# Designing a minibinder against signal peptidase I

The target was signal peptidase I from Pseudomonadota.

Target sequence: MKPVFGNAADPALSSRGWFVGHFMPGEDNPLRTHDVEMKWFAHAKGETRSEWSPPSPVRTLNILVRGRFVLLFPDEEVLLQHEGDYVFFGPDIAHSYRCEEDSVIMTVRWPSGPR

Starting binder sequence: GREKRIKAVEEQIKALEEAIKKVDEDDEDLKAILEGQKEVLEEFLKIAKEGEDLKESRKEAAWQIYSYSEKVDTTNPKYKPLKGLFKKVLKAVS

All structures and binding effects here were predicted by computation, and none was measured in an experiment.

1. V89I was expected to leave binding about the same as in the starting design, which remained the running best. Position 89, in the binder's fourth helix, made no lasting contact with the target as either valine or isoleucine, so the extra methyl group apparently had little to act on.

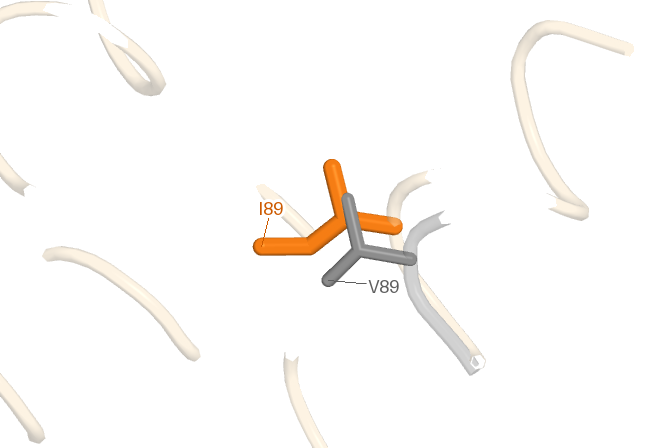
V89I, with no target residue near enough to draw; close-ups show old side chains in gray, new ones in orange and target residues in blue. Throughout, dashed lines are the polar contacts of just the one model drawn; the text goes by what most predictions agree on, which may be fewer bonds.

2. According to the prediction, the design with E60P and D73F bound far worse than the running best. E60, in the binder's third helix, had grazed target P57, and the loop residue D73 had rested against target R16. Afterward the binder could not be placed reliably. Proline may have disrupted the helix, or phenylalanine may have suited the arginine less well than an acid did.

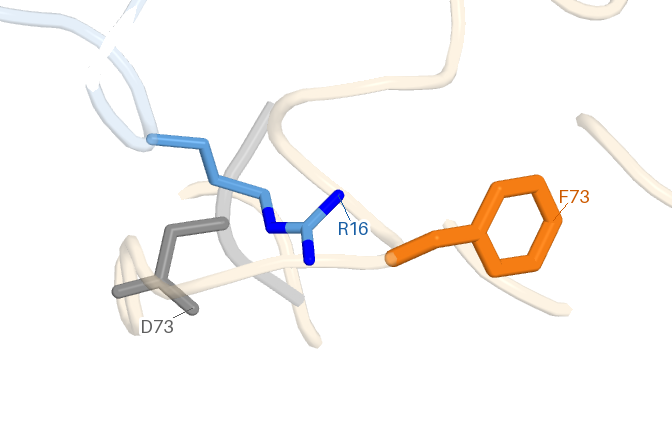
D73F beside target R16, with the variant laid onto the earlier design's pose.

3. Incorporating E70R sharply reduced predicted affinity. E70, in the third helix, had formed a salt bridge with target R109 and a backbone hydrogen bond with target R16. The variant had no dependable binding arrangement, plausibly because it brought a positive charge toward these arginines, replacing attraction with repulsion.

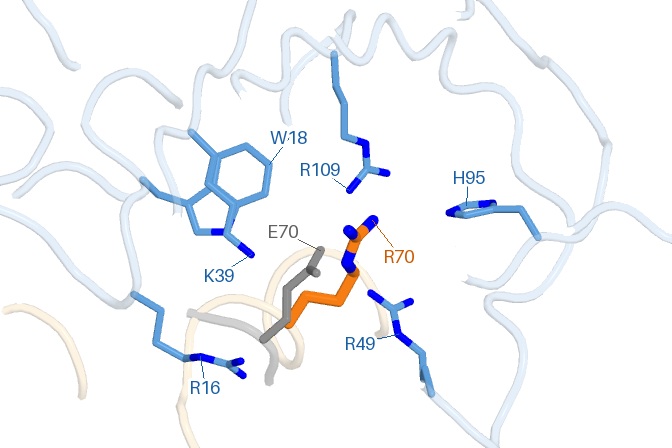
E70R among target R16, W18, K39, R49, H95 and R109.

4. The binder was altered by K59Q and E70H, and its modelled grip loosened greatly. Both substitutions removed third-helix charges that had formed salt bridges, K59 with target D92 and E70 with target R109. Where the variant sat was uncertain. Glutamine and a mostly neutral histidine probably could not replace those pairings, though their separate costs were unknown.

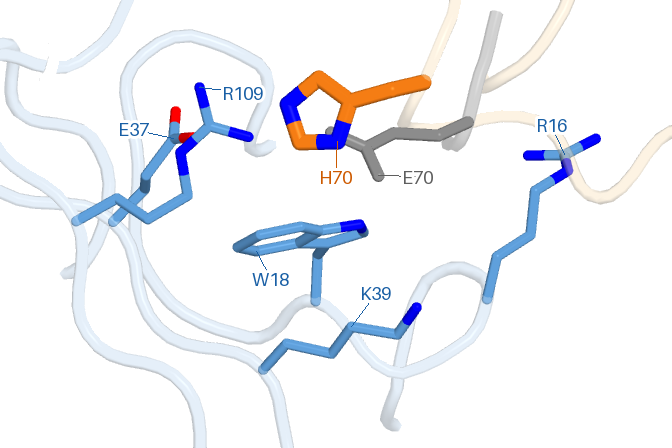
E70H among target R16, W18, E37, K39 and R109.

5. The Q64Y and L90Y changes were roughly neutral for predicted binding and were not kept. In the third helix, Y64 lay against target G113 and P114 as glutamine had, and also reached P57. In the fourth, Y90 brushed target P54, where leucine had made no regular contact. Binder W63 also met P54, but the added contact brought no evident benefit.

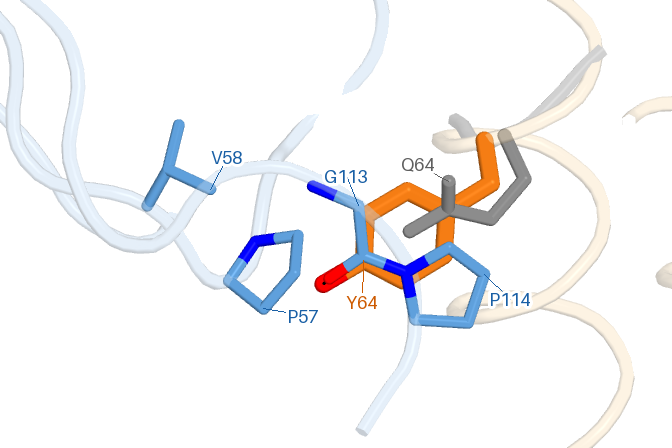
Q64Y beside target P57, V58, G113 and P114.

6. Under E70P, computed affinity went down steeply. The glutamate that had linked the third helix to target R16 and R109 was gone, and no trustworthy pose emerged. Proline carries no charge and lacks a backbone amide hydrogen, so it may have distorted the helix as well as removing the salt bridge.

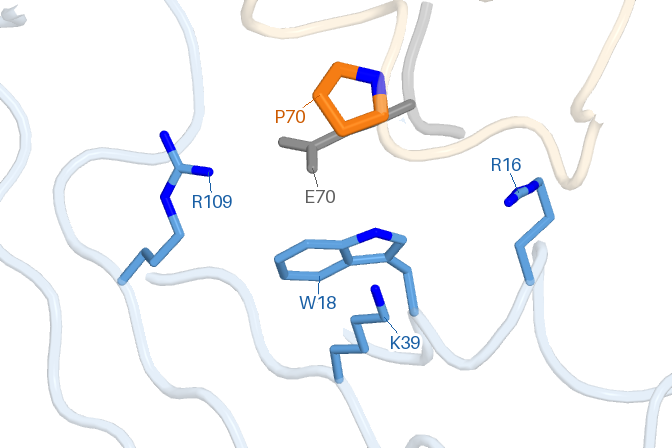
E70P near target R16, W18, K39 and R109.

7. Together, D29L, E52K and E56K were expected to strengthen binding, and this design became the running best. In the second helix, D29 had touched only target P25, whereas L29 spread across target S15, F23 and P25. Binder E28 also settled against P25. Positions 52, in a loop, and 56, in the third helix, had no persistent target contact before or after. Leucine's fit to the nonpolar rings was the likeliest explanation, although it was not tested alone.

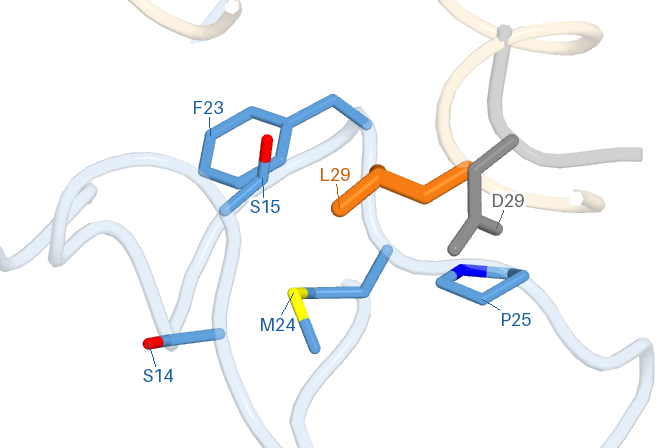
D29L beside target S14, S15, F23, M24 and P25.

8. The design with L29Y, Q64K and T75S was predicted to bind much like the running best and was set aside. Y29 kept target F23 and P25 while trading S15 for S14, suggesting that an aromatic ring could also cover this patch. K64 held target P114 but lost G113, and loop position 75 stayed off the interface. New contacts from binder I33 to target F23 and binder D73 to target S15 yielded no net gain.

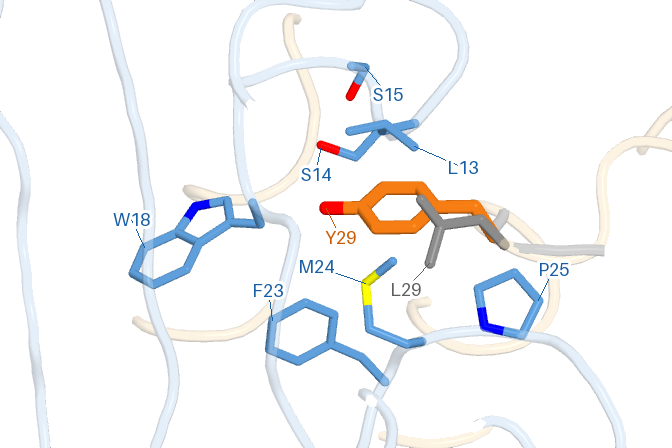
L29Y among target L13, S14, S15, W18, F23, M24 and P25.

9. Incorporating V72D reduced modelled affinity. This loop valine had only skimmed target S15 and R16. Aspartate gained a backbone hydrogen bond with R16, and binder L29 reached target S14, but binder S67 lost its hydrogen bond to target R109. That loss, or the cost of placing a charge where a nonpolar group had sat, may have outweighed the gains.

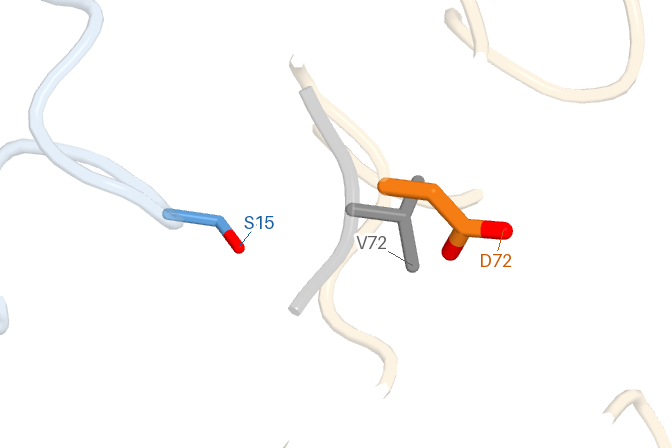
V72D beside target S15.

10. The binder was altered by A32M, and its predicted grip tightened, making this the running best. Alanine in the second helix had scarcely reached target F23, while methionine lay against both F23 and P25. Its longer, flexible side chain probably filled space on the nonpolar patch already used by binder L29. Here the gain could be assigned to a single substitution.

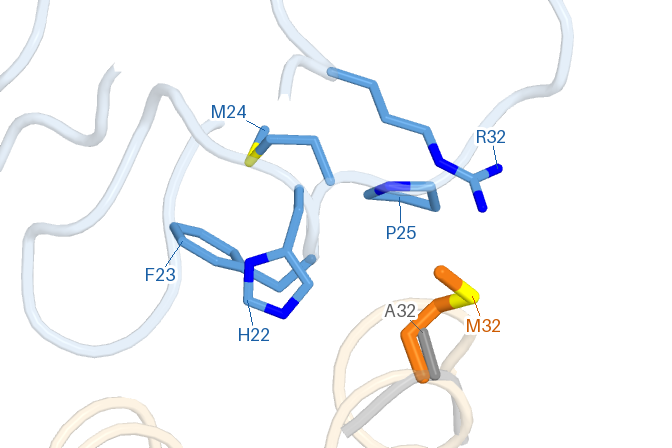
A32M beside target H22, F23, M24, P25 and R32.

11. The Y66N and D73T changes badly hurt predicted binding. Y66, in the third helix, had leaned on target S53 and P54, but asparagine held no stable contact. T73 still met target R16. The binder shifted, and although it found some new contacts, its W63 left target S56 and R109. Losing the tyrosine's broad ring seemed the likelier cause, though removing the acid beside R16 may have contributed.

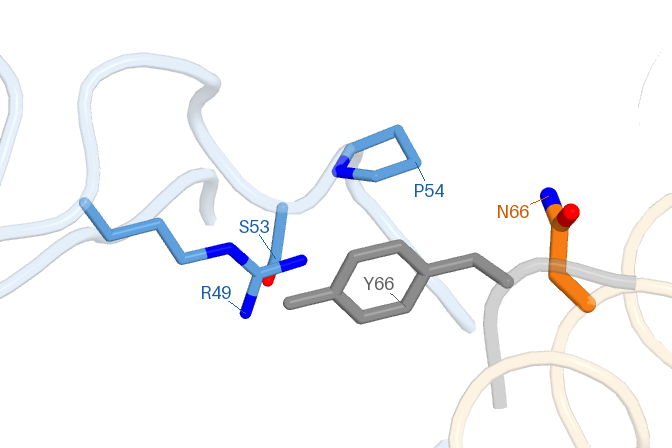
Y66N near target R49, S53 and P54.

12. Under Q12L and V89A, computed affinity went up, and both were carried forward. Neither position, in the first and fourth helices respectively, consistently touched the target before or after. Elsewhere, binder D27 gained a hydrogen bond to target S14, and binder L29 reached target L13 and M24. Binder E70 no longer sat close to the like-charged target E37, while binder K71 lost its backbone hydrogen bond with target S15. The benefit was presumably indirect, perhaps through how the helices fitted together, and neither substitution could be credited alone.

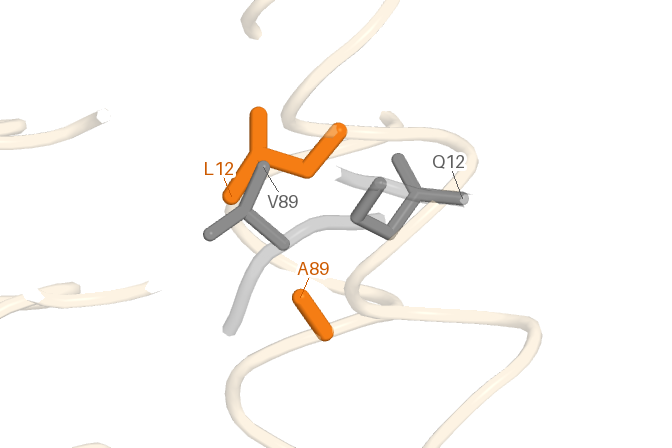
Q12L and V89A, with no target residue near enough to draw.

13. Combining Y66E, E70D and L90K was expected to weaken binding. E66 exchanged tyrosine's hydrogen bond to target R49 for a salt bridge and kept P54, but lost S53. The shorter D70 paired with target R16 and K39 instead of R109, and hydrogen-bonded to W18. K90 brought a positive charge near target R49. Binder K59 also lost target D92, and binder W63 lost target R109. The new salt bridges apparently did not make up for the repulsion and the lost interactions.

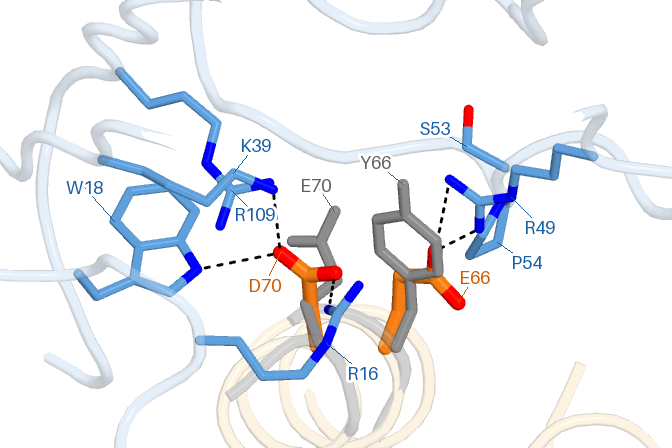
E70D and Y66E among target R16, W18, K39, R49, S53, P54 and R109.

14. According to the prediction, the design with A62I and Y66Q bound far worse than the running best. A62, in the third helix, had nestled against target P54, a contact the bulkier isoleucine did not keep. Q66 retained P54 but gave up target S53 and the hydrogen bond to R49. Binder M32 also parted from target F23. The surface around P54 seemed to suit a small residue alongside an aromatic one, although either substitution could have driven the loss.

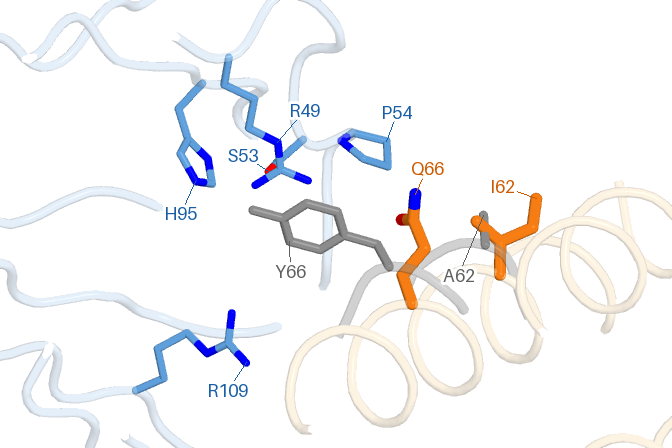
Y66Q and A62I near target R49, S53, P54, H95 and R109.

15. Incorporating E28W, Q64N and K71E greatly reduced predicted affinity. K71, in the third helix, had lain along target W18 and F23 and formed a salt bridge with E37. Glutamate paired instead with target R16 and K39, and the binder changed position. N64 lost glutamine's hydrogen bond to the backbone of target G113. In the second helix, W28 extended beyond target P25 to S14, S15, F23 and M24, while binder L29 lost target L13 and M24. The charge reversal at 71 or the tryptophan's bulk may have pushed the binder into a poorer fit.

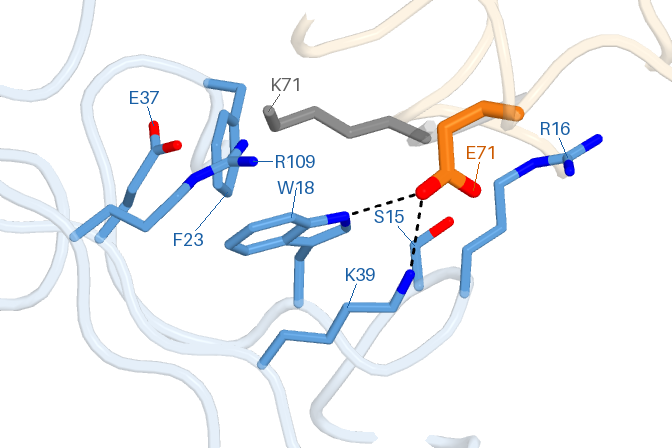
K71E among target S15, R16, W18, F23, E37, K39 and R109.

16. The binder was altered by L30T and Y68Q, and its modelled grip loosened markedly. Y68, in the third helix, had both pressed against target H22 and hydrogen-bonded to it, whereas glutamine kept the contact without the bond. In the second helix, T30 lost leucine's faint touch on target S14, and nearby binder D27, L29 and I33 lost target S14, L13 and S15 respectively. A poorer match to the histidine and an unsettled second helix were both plausible causes.

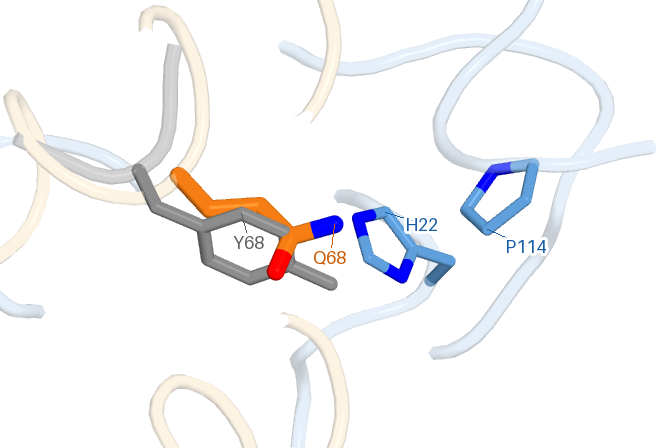
Y68Q beside target H22 and P114.

17. The Q64L and D73Y changes severely hurt computed binding. L64 stayed against target G113 and P114, but its side chain could not hydrogen-bond to the G113 backbone. Y73 still touched target R16, now without a complementary charge. Binder L29, V40 and Y66 lost their packing against target L13, P114 and R49 respectively. Since earlier designs had tolerated tyrosine and lysine at 64, suspicion fell more on D73Y, though the contacts did not settle the matter.

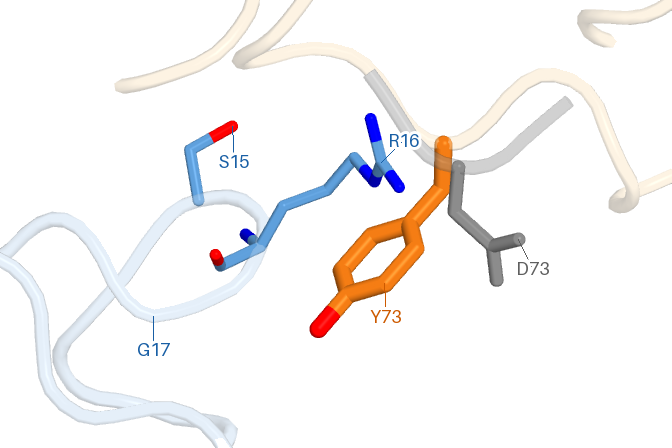
D73Y beside target S15, R16 and G17.

18. Under L29V and L30Y, predicted affinity fell a long way. L29 had spanned target L13, S15, F23, M24 and P25, but valine reached only P25. Y30 merely traded a glancing contact with target S14 for one with S15. Binder D27 and I33 also lost target S14 and S15 respectively. Valine, shorter and less suited to a helix, probably left the patch poorly covered, although the tyrosine may have added to the cost.

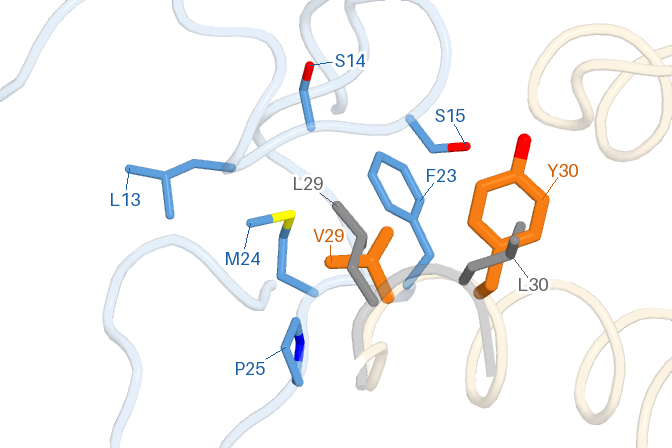
L29V and L30Y near target L13, S14, S15, F23, M24 and P25.

The best overall was design 12, which carried D29L, E52K, E56K, A32M, Q12L and V89A. It was predicted to bind far better than the starting design, and its interface was modelled with confidence.

Final binder sequence: GREKRIKAVEELIKALEEAIKKVDEDDELLKMILEGQKEVLEEFLKIAKEGKDLKKSRKEAAWQIYSYSEKVDTTNPKYKPLKGLFKKALKAVS

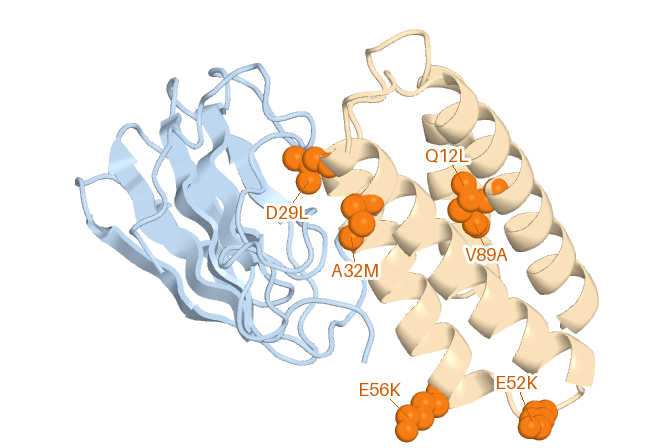
The final complex, with the target in pale blue, the binder in pale orange and side chains that differ from the start as orange spheres.

The predictions favored generous nonpolar coverage of target F23 and P25 by the binder's second helix. Methionine at 32 was the clearest case. Leucine at 29 appeared to suit the same patch, and tyrosine was tolerated there, while the design with valine fared badly. Positions away from the interface mattered too, as leucine at 12 and alanine at 89 jointly showed.

Along the third helix, the predictions favored the original chemistry. The firmest evidence was for glutamate at 70, facing target R109, where arginine or proline alone was very costly. The best design also kept lysines at 59 and 71 opposite target D92 and E37, a small A62 and aromatic Y66 against target P54, Y68 at target H22, and the loop's D73 beside target R16. Every design that replaced one of these fared worse, though always with other substitutions present. Binder W63 covered target S56, P57, V58 and R109 but was never varied.

The modelled outcomes argued against reversing paired charges, putting proline in the third helix, shrinking the interface tyrosines or placing aspartate at 72. Extra contacts alone did not ensure a gain, and the predictions favored extending nonpolar coverage while keeping the existing salt bridges and aromatic contacts in place.